Side-chain swaps in an antibody Fv against a Neiella STAS domain protein

The target is a STAS domain-containing protein from Neiella, and the sequence used may be a single domain of it. The site is a mostly helical surface with a few adjoining loop residues, where hydrophobic side chains lie among glutamines and basic residues.

Target sequence: MKMNWQDSALVTELTKQGNRWLLAGAFDRFSLMSVWPQLKALPTGSDITLDLQKLGRVDSAGLAGLVQLRIKAEQQQVALNFENVPQQLCHMAHLFNVDVLLALPRQNTSEVENS

Starting Fv: VH: EVKLHQSGAELVNPGASVKISCKAPGYISILLPMEWVKQRPGHGLEWIGEIWPFVDLANYNEKFKDKATFTADTSSNTAYMQLSSLTSDDSAVYYCAKFDFLYWGQGTTVTVSS VL: DIELTQSPSSMYASLGERVTITCKASQDISNQLNWFQQKPGKSPKTLIYHANLLKDGVPSRFSGSGSGQDYSLIISSLEFEDMGIYYCLQDGSYPFTFGGGTKLELK

Computed backbone of the complex, before any changes:
Amino acid sequence: MKMNWQDSALVTELTKQGNRWLLAGAFDRFSLMSVWPQLKALPTGSDITLDLQKLGRVDSAGLAGLVQLRIKAEQQQVALNFENVPQQLCHMAHLFNVDVLLALPRQNTSEVENS
Amino acid sequence: EVKLHQSGAELVNPGASVKISCKAPGYISILLPMEWVKQRPGHGLEWIGEIWPFVDLANYNEKFKDKATFTADTSSNTAYMQLSSLTSDDSAVYYCAKFDFLYWGQGTTVTVSS
Amino acid sequence: DIELTQSPSSMYASLGERVTITCKASQDISNQLNWFQQKPGKSPKTLIYHANLLKDGVPSRFSGSGSGQDYSLIISSLEFEDMGIYYCLQDGSYPFTFGGGTKLELK
Repeated sequence: MKMNWQDSALVTELTKQGNRWLLAGAFDRFSLMSVWPQLKALPTGSDITLDLQKLGRVDSAGLAGLVQLRIKAEQQQVALNFENVPQQLCHMAHLFNVDVLLALPRQNTSEVENS
Repeated sequence: EVKLHQSGAELVNPGASVKISCKAPGYISILLPMEWVKQRPGHGLEWIGEIWPFVDLANYNEKFKDKATFTADTSSNTAYMQLSSLTSDDSAVYYCAKFDFLYWGQGTTVTVSS
Repeated sequence: DIELTQSPSSMYASLGERVTITCKASQDISNQLNWFQQKPGKSPKTLIYHANLLKDGVPSRFSGSGSGQDYSLIISSLEFEDMGIYYCLQDGSYPFTFGGGTKLELK
């Protein structure tokens, strides 16, 4: 029996529980287009928390999606907050100078005393 | 103010190809999608598709998938649309748009001689 | 594909009149609806985004309303410079689609 590792690919899901949204699985160049329509549908004037604790894979396309989401939230007066942000995403945000725009923790969000 | 600058008008023969450019300002715009729209004279507007320039990720309207090809040059913050195998039905004004259609380019008129 | 039906396809109105243009979506688009004005030889100009948000710099006589499948663009008191063609666009589902347009002419 041949192993088929592609069959274990992460499935991207967005779950909306009131003002708490959970983005799970992959958020990358292969999944961005499938989830983006639901993700960008921010209710005007709301407070939305996007919880990323179940995010398994993210790349620069996922970062681009979050940048556009932040800009859209600003336009629509949505108080958007990210929680449980993966370290890889924080690192990419810093490299592209969008960490302040995204209101993300600095790289090495724990005690960076010597920097 | 965001200003999108498109390449100039094209007069081309049937069967040829044309490449339209759209330049956007600012480094952040390379992370955001560029939309492409067709308008034939006396007709409405049609969404051709979009490109996310930095990640070079394109999403095409099925109607245009064999007609249009999107590319981007992030160093110049410029997106491109190539239209191939031109026919008279491709004679139109083509627009780029950005920031969820809040800003539009000035348009590029393509005329396919008959 | 989501079909947007604009009504009317054309209309005449007098200066100072209240004008209402409608856009009906074939399914719920959750306020992912934009309105544009286009004058002859010009690119589209965005008036309203997200169904009811006025783009900065657009006169306050323009407003948007609606939800779900039913949306309206309202001009509270028509001005001469408001003549042109008005389009709606849904950007809630791929592929993005435009309404057929509404030509607004002076009576």

Residues are numbered sequentially along each chain, not by an antibody convention. All structures and effects on binding described here are computed, not measured.

(1) With heavy-chain Glu50Trp, predicted binding suffers relative to the starting design. Glu50, in CDR-H2, only grazes target Met33, and the variant cannot be placed on the target with confidence. So slight a contact does not explain the loss, although a bulky indole may be hard to fit here. The starting design remains the current lead.

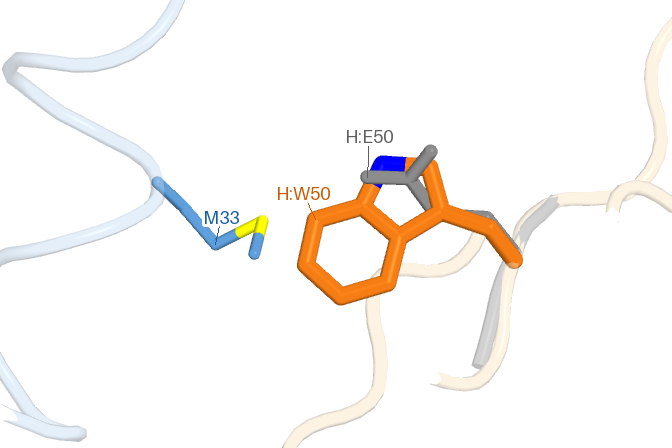
Heavy-chain Glu50Trp is overlaid on the earlier design's pose, with the old side chain in gray, the new one in orange and target Met33 in blue. These views use one predicted model apiece and draw its polar contacts as dashes; some don't hold up in repeat predictions, and the text doesn't count them.

(2) The heavy-chain Trp52Phe variant is predicted to bind more weakly than the current lead. Trp52, in CDR-H2, lies against target Leu32, Met33, Trp36, Ala64, Gly65 and Gln68, bridging two helical segments. No reliable pose emerges with phenylalanine. Its ring is still aromatic but is probably too small to cover the same patch, and Trp52 stays.

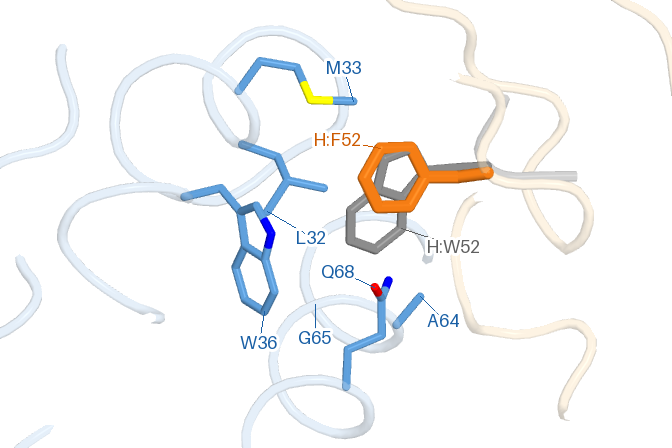
Heavy-chain Trp52Phe is shown with target Leu32, Met33, Trp36, Ala64, Gly65 and Gln68.

(3) In this model, heavy-chain Trp52Ser + Val55Met + Asp56Trp appears to leave the Fv worse at binding the target. In the current lead, Trp52 covers its broad patch, the backbones of Val55 and Asp56 hydrogen-bond to target Arg29, and Val55 rests against target Ser60 and Ala61. The variant's placement is uncertain. Losing the indole at position 52 is a plausible cause, but the three CDR-H2 swaps are not separated, and none is kept.

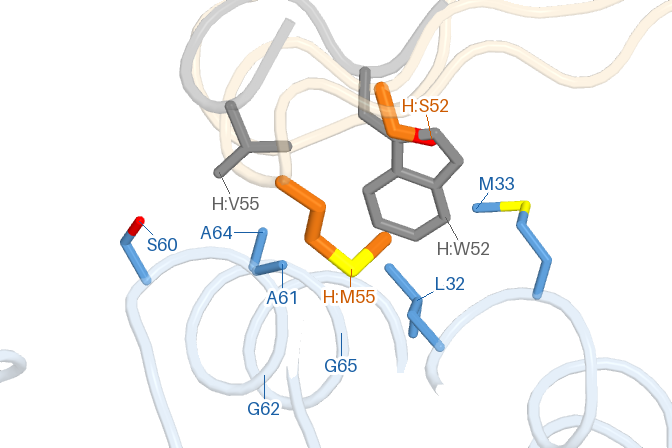
Heavy-chain Val55Met and Trp52Ser are overlaid on the earlier pose near target Leu32, Met33, Ser60, Ala61 and Ala64.

(4) The heavy-chain Leu57Tyr variant looks like a step backward in predicted binding. Leu57, in CDR-H2, contacts target Arg29, Leu32 and Met33, a largely nonpolar setting that suits an aliphatic side chain. Tyrosine gives no dependable pose, so a poor fit of its longer, rigid ring is only an inference. Leucine is retained.

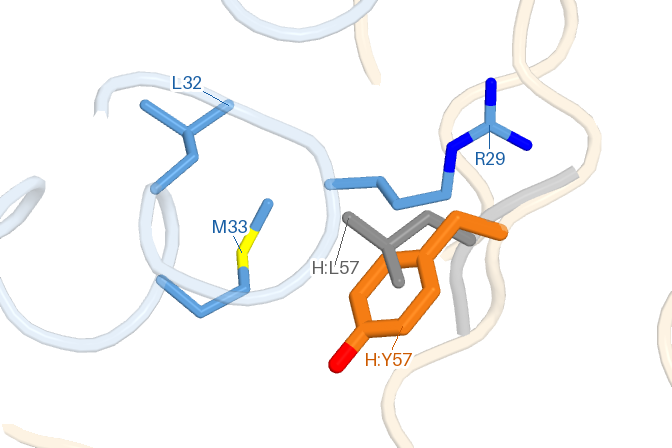
Heavy-chain Leu57Tyr is shown with target Arg29, Leu32 and Met33.

(5) With light-chain Gln32Arg, modelled binding suffers. This CDR-L1 glutamine lightly brushes target Lys40, Ala41 and Lys72. Arginine would bring a positive charge close to two lysines, which suggests repulsion, though the variant has no trustworthy pose to confirm it. The swap is dropped.

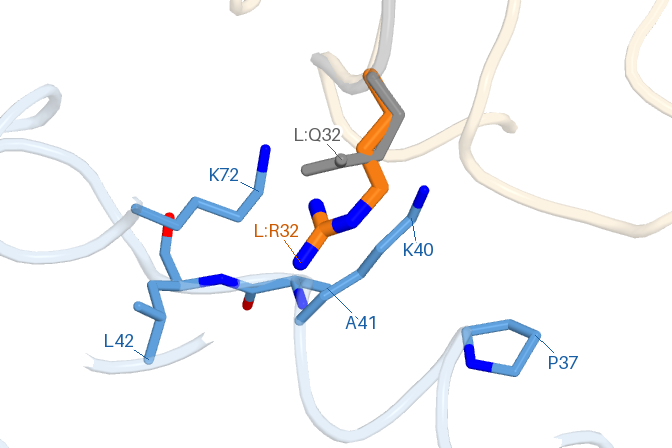
Light-chain Gln32Arg is overlaid on the earlier pose beside target Pro37, Lys40, Ala41, Leu42 and Lys72.

(6) The variant carrying heavy-chain Val55Leu + Leu57Met + light-chain Leu53Ala is expected to bind more weakly than the current lead. The two original heavy-chain residues together meet target Arg29, Leu32, Met33, Ser60 and Ala61, while light-chain Leu53, in CDR-L2, leans on target Gln76. All three replacements are nonpolar, so altered size or shape may be responsible. The complex is too uncertain to single out one swap, and all are discarded.

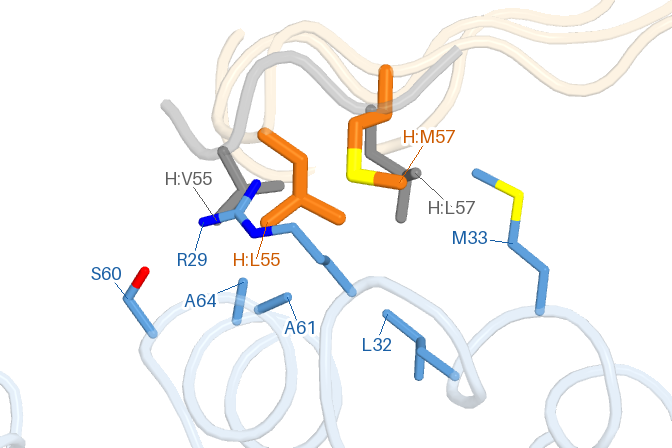
Heavy-chain Val55Leu and Leu57Met are shown with target Arg29, Leu32, Met33, Ser60, Ala61 and Ala64.

(7) In this model, light-chain Phe96Trp appears to leave the Fv better at binding the target. The CDR-L3 phenylalanine has marginal contact with target Lys40, and tryptophan has similarly marginal contact with target Pro37. Elsewhere, light-chain Gln32 gains a hydrogen bond to target Lys40. The benefit may therefore be indirect, with the larger ring adjusting how the light chain sits. This variant becomes the current lead.

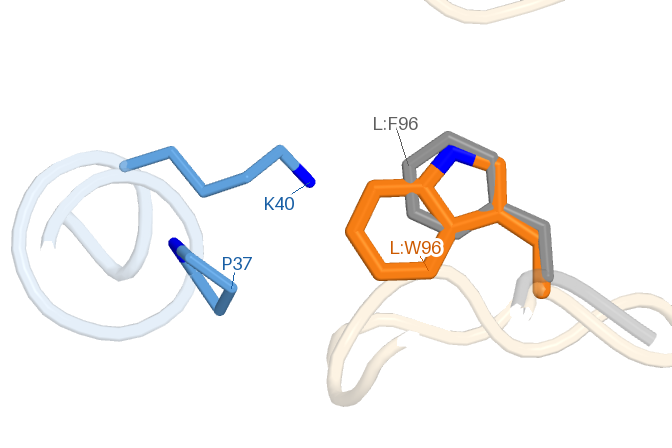
Light-chain Phe96Trp is shown with target Pro37 and Lys40.

(8) The heavy-chain Pro33Ser variant looks like a large improvement in predicted binding. Pro33, in CDR-H1, simply rests against target Gln68, whereas serine hydrogen-bonds to it through both backbone and side chain. Heavy-chain Ile28 also now packs against target Ile71 as well as Val67. Serine supplies a backbone NH and a hydroxyl, both absent in proline, and pairing with the glutamine amide probably underlies much of the gain. The swap joins light-chain Trp96 in the current lead.

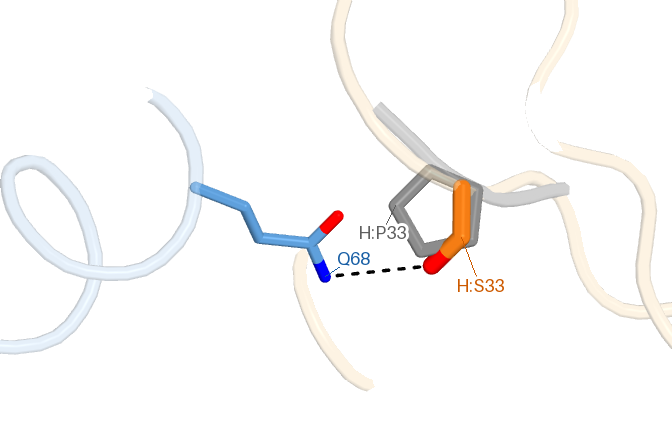
Heavy-chain Pro33Ser is shown with target Gln68.

(9) With heavy-chain Leu32Asn, computed binding suffers. This CDR-H1 leucine contacts target Val67, Gln68 and Ile71, and asparagine keeps only Gln68. Heavy-chain Ile28 also loses target Val67 and Leu101, although light-chain Trp96 settles against target Pro37. A polar amide seems a poor match for this hydrophobic stretch of helix, and the swap is not kept.

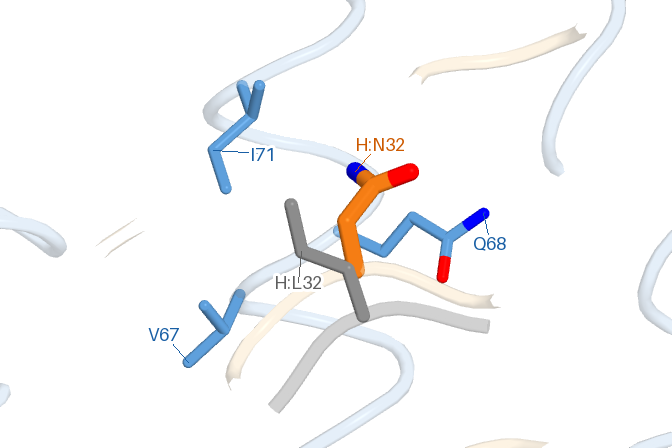
Heavy-chain Leu32Asn is shown with target Val67, Gln68 and Ile71.

(10) The heavy-chain Trp52Ile variant is predicted to bind far more weakly than the current lead. Tryptophan reaches from target Leu32, Met33 and Trp36 across to Ala64, Gly65 and Gln68, while isoleucine yields no credible placement. Taken with the phenylalanine result, this suggests that hydrophobicity alone cannot replace the broad, flat indole. Trp52 again stays.

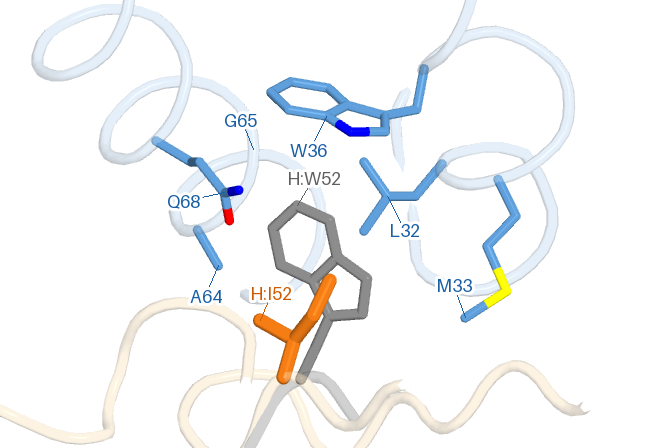
Heavy-chain Trp52Ile is overlaid on the earlier pose among target Leu32, Met33, Trp36, Ala64, Gly65 and Gln68.

(11) In this model, heavy-chain Leu32Ile appears to leave the Fv about equally able to bind the target. Isoleucine keeps target Gln68 and Ile71 but gives up Val67, while heavy-chain Leu31 picks up target Ala64. Unlike asparagine, it preserves nonpolar contact with Ile71, which may be why it is tolerated. The current lead is unchanged.

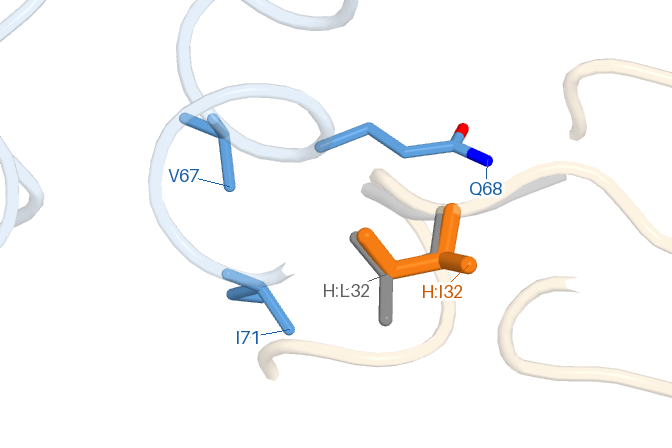
Heavy-chain Leu32Ile is shown with target Val67, Gln68 and Ile71.

(12) The heavy-chain Leu31Tyr + Leu32Ile + Phe99Leu variant looks like an improvement in predicted binding. Leu31 contacts only target Val67, whereas tyrosine also reaches Ala64 and Val98. Heavy-chain Ile32 again keeps target Gln68 and Ile71 without Val67. In CDR-H3, Leu99 retains the phenylalanine's contact with target Ile71 and adds Gln75. Heavy-chain Asp100 loses its hydrogen bond to target Gln68 but gains a salt bridge with Lys40 and packing against Lys72. Since Leu32Ile alone is about neutral, wider packing at positions 31 and 99 and the new charge pair are plausible contributors, but no single swap can be credited. All three pass into the current lead.

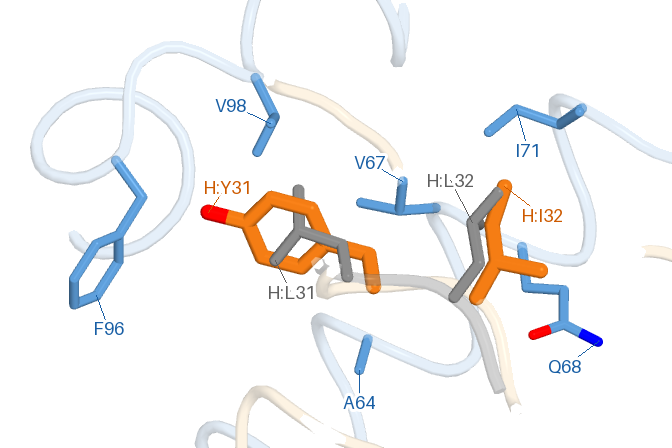
Heavy-chain Leu31Tyr and Leu32Ile are shown with target Ala64, Val67, Gln68, Ile71, Phe96 and Val98.

(13) With heavy-chain Tyr27Phe + Glu50Ala + Leu57Lys, predicted binding suffers severely. Tyr27, in CDR-H1, hydrogen-bonds to the backbone of target Phe96, while phenylalanine lacks the hydroxyl and makes no lasting contact. Ala50 loses the glutamate's faint touch on target Met33. Lys57 keeps target Arg29 and Met33 but loses Leu32, and it brings a positive charge near the arginine. Heavy-chain Ile28 also loses target Ile71, though light-chain Tyr94 gains a hydrogen bond to the backbone of target Met33. Any of the swaps could contribute to the decline, and none is carried forward.

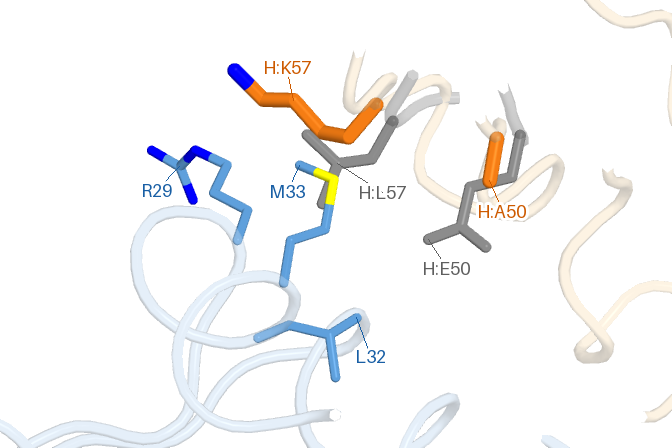
Heavy-chain Leu57Lys and Glu50Ala are shown with target Arg29, Leu32 and Met33.

(14) The heavy-chain Tyr31Phe variant is expected to bind about as strongly as the current lead. Both rings contact target Ala64, Val67 and Val98, which implies that the hydroxyl adds little here. Heavy-chain Ile28 loses target Val67 and heavy-chain Leu57 loses target Leu32, without evident cost. Tyrosine is retained.

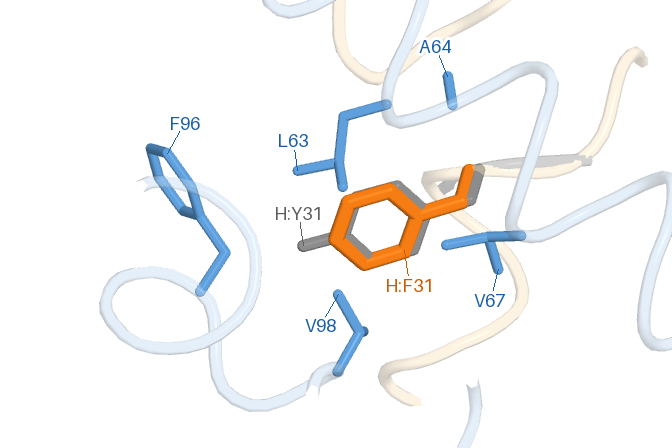
Heavy-chain Tyr31Phe is shown with target Leu63, Ala64, Val67, Phe96 and Val98.

(15) In this model, heavy-chain Tyr31Ile + Ser33Gly + Phe54Tyr appears to leave the Fv much worse at binding the target. Ile31 keeps target Ala64 and Val67 but no longer reaches Val98, and Gly33 loses the serine's hydrogen bonds to target Gln68. In CDR-H2, Tyr54 keeps target Phe96 but loses Ser60. Heavy-chain Ile28 comes away from target Val67, Ile71 and Leu101, while heavy-chain Asp100 regains its hydrogen bond to target Gln68. Removing the serine is a likely factor, given its earlier benefit, but its share is not isolated. The swaps are rejected.

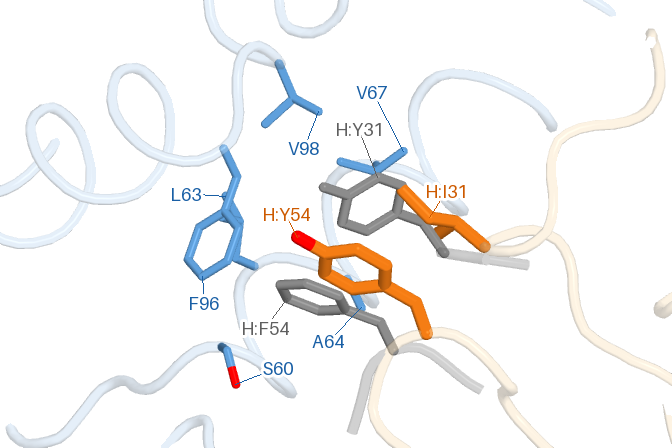
Heavy-chain Tyr31Ile and Phe54Tyr are shown with target Ser60, Leu63, Ala64, Val67, Phe96 and Val98.

The best design overall is variant 12, which carries heavy-chain Leu31Tyr + Leu32Ile + Pro33Ser + Phe99Leu and light-chain Phe96Trp. It is predicted to bind far better than the starting Fv, and its interface is modelled with confidence.

Final Fv: VH: EVKLHQSGAELVNPGASVKISCKAPGYISIYISMEWVKQRPGHGLEWIGEIWPFVDLANYNEKFKDKATFTADTSSNTAYMQLSSLTSDDSAVYYCAKLDFLYWGQGTTVTVSS VL: DIELTQSPSSMYASLGERVTITCKASQDISNQLNWFQQKPGKSPKTLIYHANLLKDGVPSRFSGSGSGQDYSLIISSLEFEDMGIYYCLQDGSYPWTFGGGTKLELK

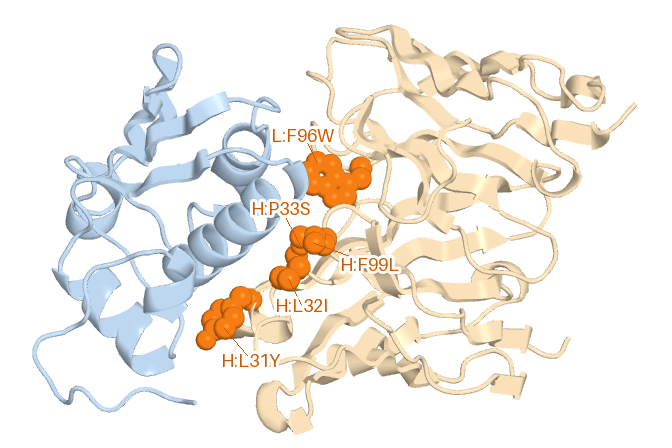
The whole final complex is shown with the target in pale blue, the Fv in pale orange and the side chains that differ from the start as orange spheres.

Against this target, the predictions favor a heavy chain that combines nonpolar packing with hydrogen bonds to target Gln68. In CDR-H1, this means serine at position 33, leucine or isoleucine at 32, and probably an aromatic ring at 31, with Ile28 helping to cover target Val67, Ile71 and Leu101. In CDR-H2, they favor tryptophan at 52 to bridge the helical segments and leucine at 57 beside target Leu32 and Met33. The best model also pairs heavy-chain Asp100 with target Lys40 and Lys72, and light-chain Asp91 with Lys40, although neither aspartate is varied. Tryptophan is preferred to phenylalanine at light-chain 96, next to target Pro37.

The predictions disfavor shrinking heavy-chain Trp52, and likewise asparagine at heavy-chain 32, proline at 33, tryptophan at 50 and tyrosine at 57. They also argue against arginine at light-chain 32, near the target's lysines. Glycine at heavy-chain 33, lysine at 57 and loss of the Tyr27 hydroxyl warrant caution, though each is seen only in combination with other swaps.